The target is a DUF2147 domain-containing protein from the bacterial order Legionellales. The site is a stretch of strands and neighbouring loops, offering positively charged side chains, exposed backbone and several isoleucines.

Target sequence: MSQIIKLCWGVTIWCLAIGFASAASPLGNWTTIDDVTGKKRAVVRISQARDNTLNATIVRVYAQPGDINKCHKCSGRFKNKPIIGLPFGWGFKQTAANKWTGGRILDPKTGKIYHAQMTLKDNKLYVRGYIGISLIGRTQTWVR

The binder is a 63-residue minibinder that meets this site with two helices.

Starting sequence: DLLKELKEDYKDLQIIMREMKKYIAKKKKAGKFNAKARAEAKEMKELYLDNKKVFMDKLKKAQ

Folding the sequences together gives this model.
Amino acid sequence: MSQIIKLCWGVTIWCLAIGFASAASPLGNWTTIDDVTGKKRAVVRISQARDNTLNATIVRVYAQPGDINKCHKCSGRFKNKPIIGLPFGWGFKQTAANKWTGGRILDPKTGKIYHAQMTLKDNKLYVRGYIGISLIGRTQTWVR
Amino acid sequence: DLLKELKEDYKDLQIIMREMKKYIAKKKKAGKFNAKARAEAKEMKELYLDNKKVFMDKLKKAQ
């Protein structure tokens, strides 16, 4: 085999590795940013469930005046649960290389549940929560 | 204020129900109320029911 053929073989391996590693994973810890103050609000862990949907759990809170430590306004399986460890996001299905949709997010301050979707771009996770059609909603930026 | 919070929660329920009905009517009119559209409508109904439970639990605590 010529030196040229061995180099082409090595290039092919490089191209395959590069092509499949183009999208970063959303899994792991993310810091949420308060969209009013610009300050760190919480650390959230994103994990994958057995059905391949993504879940989000609060693992740390940056304390602020008036913070609650339990989900007093929540219902069902969230009723009076501690904020730390709360599985407040679920059901996110991957619908594109960098997009997860059909999810739900619980707001522990109000107990309300929103439709949600996530977009991963430039190593930031843009999380949009909404009621009804997505035109009525807010986007948070999670960073790592 | 609990009364203001209940009013806001009730308005959110009305929004979800209105958007769900509008979505269904649009898909039926276009002849596109297929399995995908029915799944989307079910998701909106589940969101409504989740938030209705939150509203009813708050209303019960207020009584």

None of these binders has been made or tested, so all structures and binding effects are computed predictions. Each step mutates the best design so far, called the parent sequence, and is compared with it.

## Step 1: L47V and N51D

If the binder is mutated by L47V and N51D, it is predicted to bind much less strongly. On helix 2, binder L47 rests against target I113, Y114 and H115, while N51 hydrogen-bonds to the I113 backbone. The variant cannot be placed reliably. Valine has less reach and aspartate lacks the amide's hydrogen-bond donor, so either could be responsible. Both are discarded.

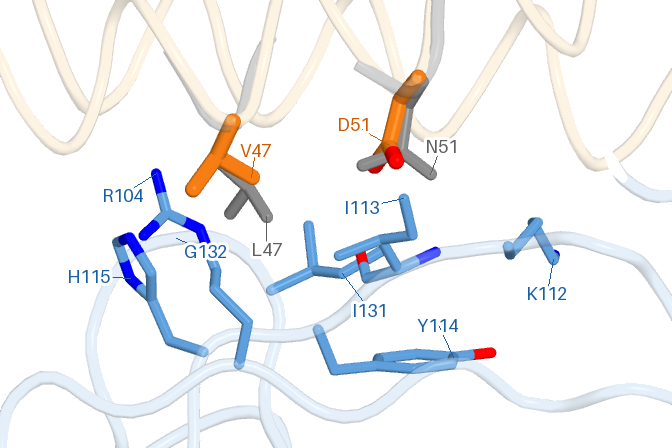
L47V and N51D laid onto the parent's pose near target I113, Y114 and H115, with old side chains gray, new ones orange and target residues blue. In every panel, a dashed line is a polar contact in that particular model; a bond that most other predictions lack is treated as absent in the text.

## Step 2: E43Q

In the computational screen, E43Q is predicted to strengthen binding. This helix 2 position makes a backbone hydrogen bond with target R104 both before and after losing its charge, so the contacts do not explain the gain. Q43 enters the parent sequence.

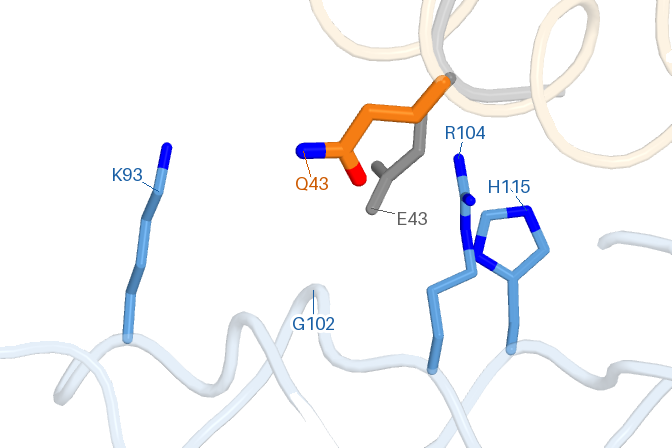
E43Q beside target G102 and R104.

## Step 3: N51F

With N51F, predicted binding goes down sharply, and the parent stands. No dependable bound structure emerges. Phenylalanine is bulky and its ring cannot replace asparagine's hydrogen bond to the target I113 backbone, a likely reason for the loss.

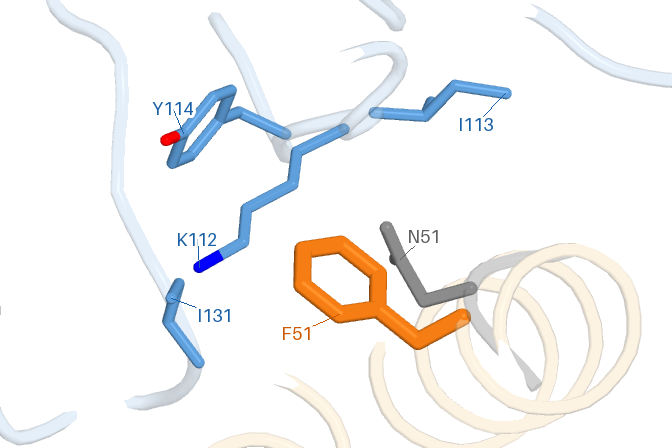
N51F beside target K112, I113 and Y114.

## Step 4: D12E

If the binder carries D12E, it is expected to bind far more weakly. D12, on helix 1, forms a salt bridge with target K112, whereas the variant's placement is uncertain. Glutamate keeps the charge but is one carbon longer, which suggests that geometry matters here. D12 stays.

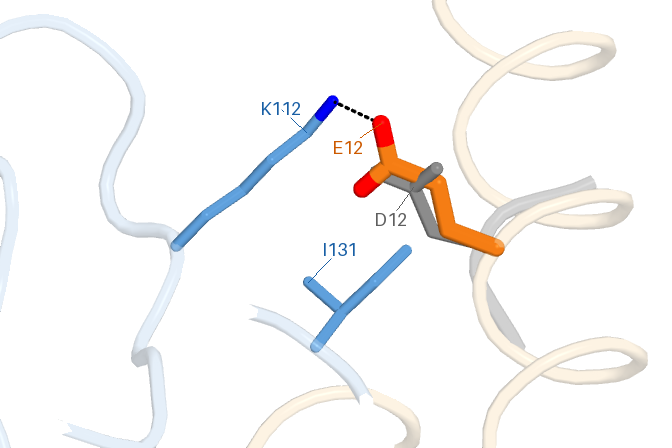
D12E with target K112 and I131.

## Step 5: E5Y

The screen predicts that E5Y greatly weakens binding. E5, on helix 1, lies against target K73 and pairs with its positive charge. With tyrosine the binder finds no convincing position, plausibly because a neutral ring cannot form that salt bridge. The mutation is dropped.

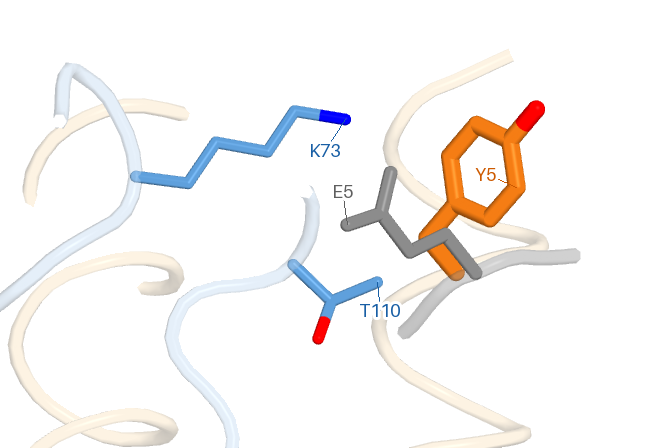
E5Y near target K73 and T110.

## Step 6: E19L

What happens to modelled binding with E19L is that it falls steeply. In the parent sequence, E19 on helix 1 touches target loop residue G132. The leucine variant has no trustworthy fit, and that modest contact does not explain so large an effect. E19 is retained.

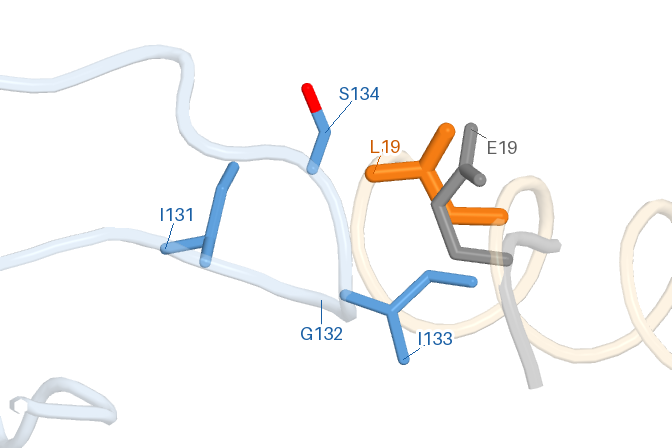
E19L by the target loop from I131 to S134.

## Step 7: I16E and Q43R

If the binder takes on I16E and Q43R, it is predicted to bind much more strongly. On helix 1, I16 lay against target I131; E16 instead contacts target H115 and hydrogen-bonds to both that residue and the G132 backbone. R43 keeps the backbone hydrogen bond with target R104 and adds contact with G102, although it brings two positive charges close together. Binder D12 also gains packing against target K112.

The new hydrogen bonds are an attractive explanation, but this step cannot divide the credit. Both mutations are carried forward.

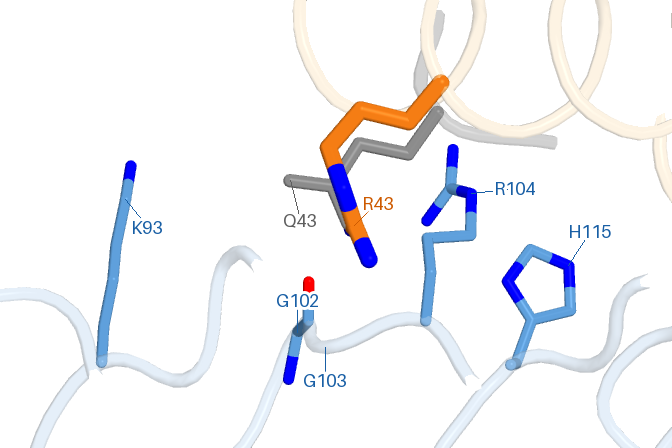
Q43R near target G102, G103 and R104.

## Step 8: V54D and K58W

In the screen, V54D with K58W is predicted to weaken binding severely. On helix 2, V54 sits against target G111, while K58 lies along target K73 and hydrogen-bonds to the T110 backbone. The variant yields no reliable complex. A charge beside G111 or a large ring in place of lysine could each be costly, and neither is kept.

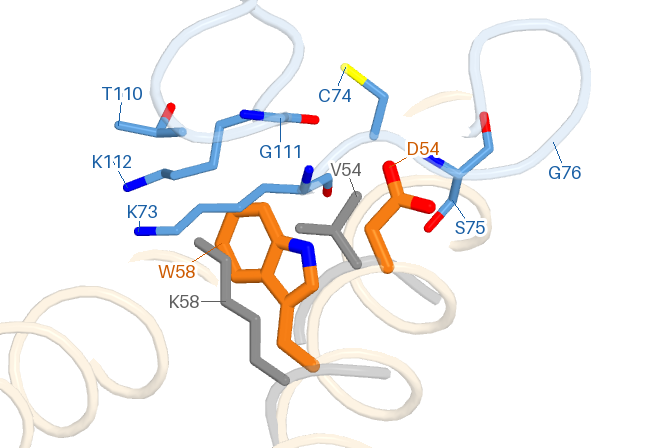
V54D and K58W overlaid on the parent's pose, near target K73, T110 and G111.

## Step 9: N51W

Computed binding drops a long way with N51W, so N51 remains. The binder's position is again unresolved. Like phenylalanine, tryptophan probably cannot reproduce the small amide's close approach and hydrogen bond to the target I113 backbone.

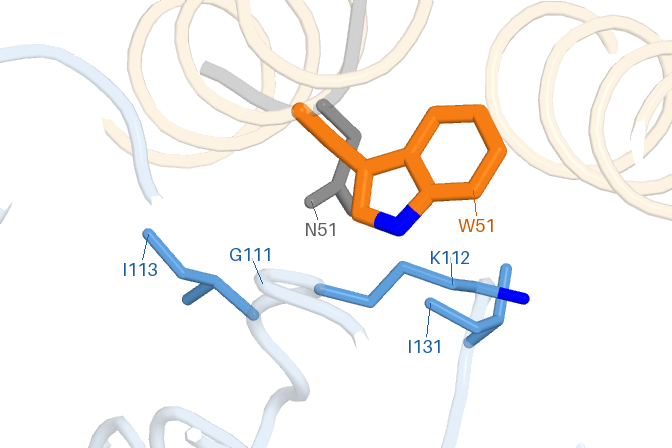
N51W overlaid on the parent's pose, beside target K112 and I113.

## Step 10: K58Y

If K58Y is introduced, the binder is expected to hold the target much less tightly. There is no credible bound arrangement to inspect. Lysine's flexible chain can follow target K73 while bonding to the T110 backbone, and a rigid aromatic side chain may be unable to do both. The parent keeps K58.

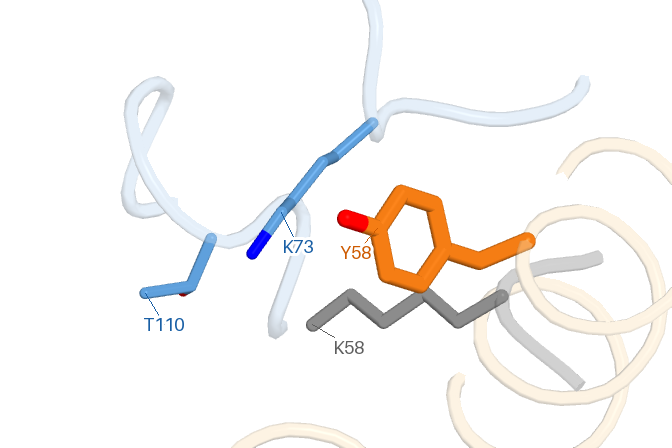
K58Y with target K73 and T110.

## Step 11: E5A

The calculation predicts that E5A weakens binding greatly. Alanine removes the salt bridge to target K73, and the variant cannot be positioned with confidence. Since small and large neutral replacements both fare badly, charge is probably what counts. E5 stays.

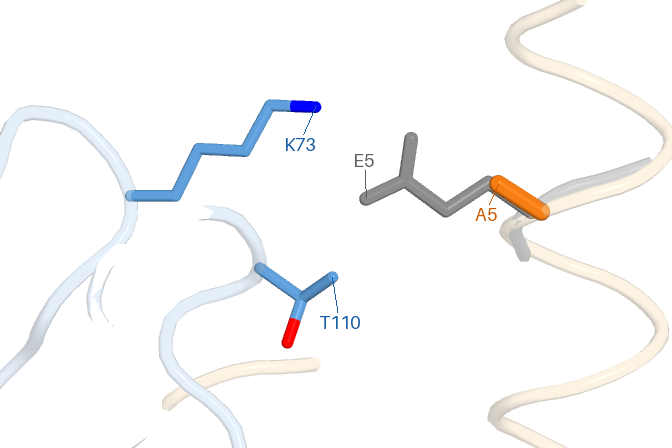
E5A overlaid on the parent's pose, near target K73 and T110.

## Step 12: L47I

With L47I, predicted binding goes down substantially. In the current parent sequence, L47 contacts target R104, I113, Y114 and H115, but isoleucine reaches only R104 and H115. The two side chains are equal in size, so shape is the likely cause: isoleucine, like the valine of step 1, branches next to the backbone. Leucine is kept.

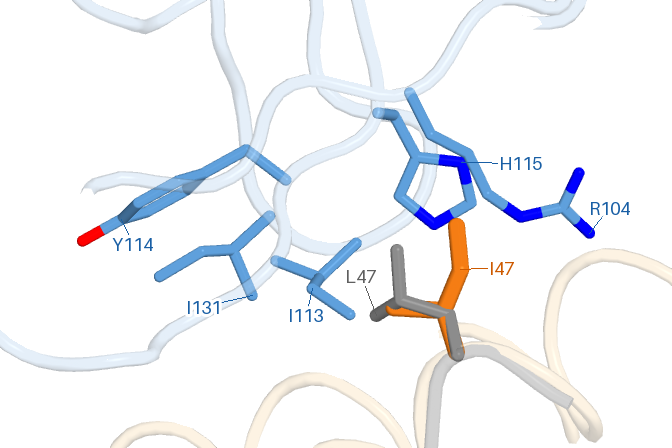
L47I facing target R104, I113, Y114 and H115.

## Step 13: V54N

If the binder is mutated by V54N, it is predicted to bind more strongly. Valine simply rests on target G111. Asparagine preserves that contact and adds hydrogen bonds to target S75 and the backbones of K73 and G111. A compact amide that both donates and accepts appears to suit this polar spot. N54 joins the parent sequence.

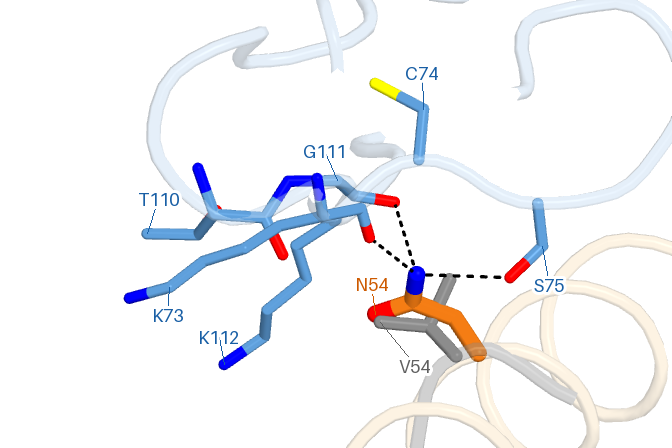
V54N among target K73, S75 and G111.

## Step 14: R43L

In the screen, R43L is predicted to make binding far weaker. The backbone hydrogen bond with target R104 survives, yet on the other helix binder E16 loses its contacts with target H115 and G132. Position 43 may therefore influence how the whole binder sits, although the local contacts do not show how. R43 is retained.

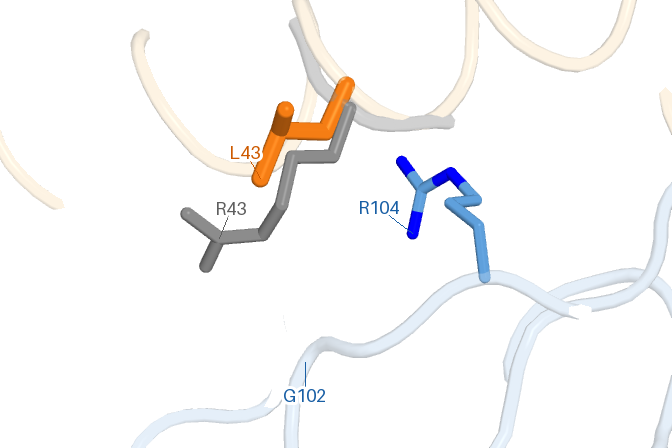
R43L beside target G102 and R104.

## Step 15: E16L

What happens to predicted binding with E16L is that it goes down. Leucine leans on target I131, as isoleucine once did, and gives up the hydrogen bonds to H115 and G132. Target R104 also loses its hydrogen bond with binder R43 and its salt bridge with binder E46, while binder L47 parts from target Y114. This single mutation supports a contribution from E16 itself, which stays.

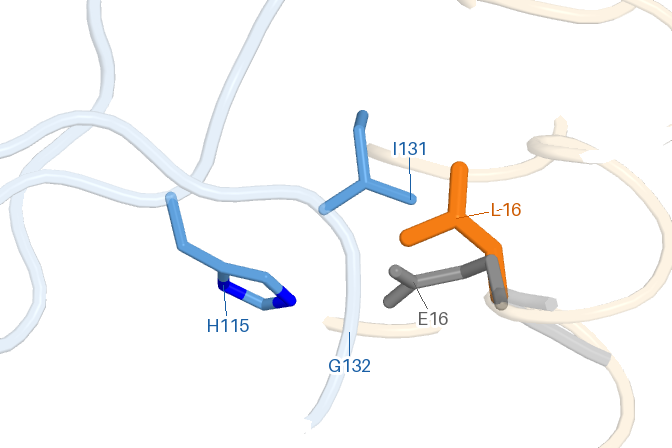
E16L with target H115, I131 and G132.

## Step 16: K53L and N54F

If the binder receives K53L and N54F, it is expected to bind far less strongly. K53, on helix 2, only grazes target S75 and G76, whereas N54 hydrogen-bonds to K73, S75 and G111. The variant has no well-defined placement. Losing the amide seems the likelier cause, but the mutations are not separated, and both are rejected.

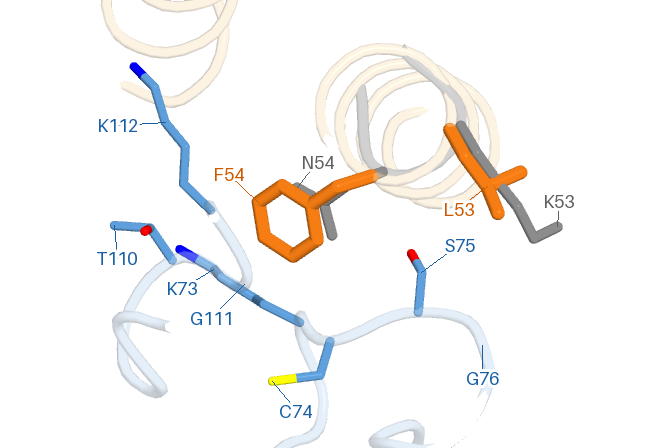
K53L and N54F overlaid on the parent's pose, near target K73, S75, G76 and G111.

## Step 17: N54D

The screen predicts a large loss of binding for N54D, so the parent sequence stands. No reliable complex is obtained. Aspartate has almost the shape of asparagine, but it cannot donate hydrogen bonds, and its charge probably sits poorly near the backbone carbonyls of target K73 and G111.

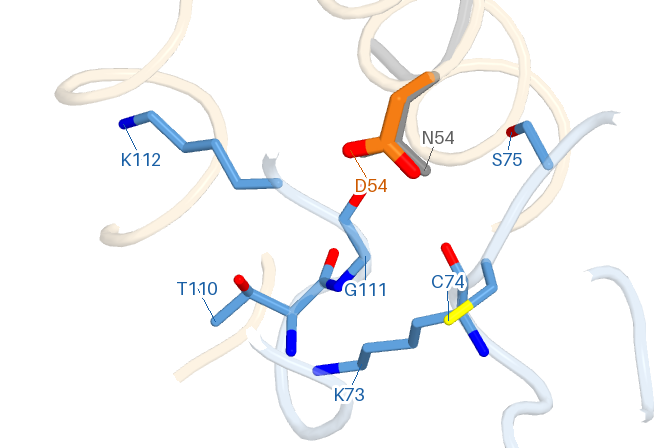
N54D overlaid on the parent's pose, among target K73, S75 and G111.

## The resulting design

The best design carries I16E, E43R (by way of glutamine) and V54N. It is predicted to bind far better than the starting design, and its interface is modelled with confidence.

Final sequence: DLLKELKEDYKDLQIEMREMKKYIAKKKKAGKFNAKARAEAKRMKELYLDNKKNFMDKLKKAQ

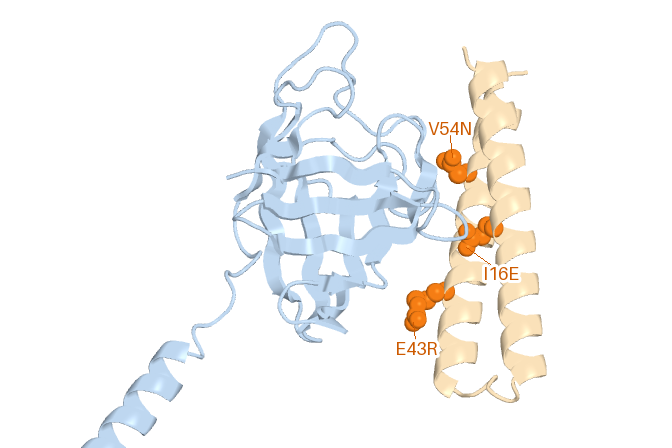
The final complex, with the target pale blue, the binder pale orange and side chains that differ from the start as orange spheres.

## What this target wants

On helix 1, the predictions favor acidic side chains: glutamate at 5 for target K73, the shorter aspartate at 12 for target K112, and glutamate at 16 for target H115 and the G132 backbone. Glutamate is also preferred to leucine at 19, for unclear reasons.

On helix 2, they favor leucine at 47 against target I113, Y114 and H115, and asparagines at 51 and 54 to bond with exposed target backbone. Lysine suits position 58, beside target K73 and T110, and arginine does much better than leucine at 43.

The predictions argue against aromatic rings at 5, 51 and 58, leucine in place of the charged residues at 16, 19 and 43, and aspartate at 54. Even conservative mutations deserve care, since D12E, L47I and N54D each carry a large predicted cost.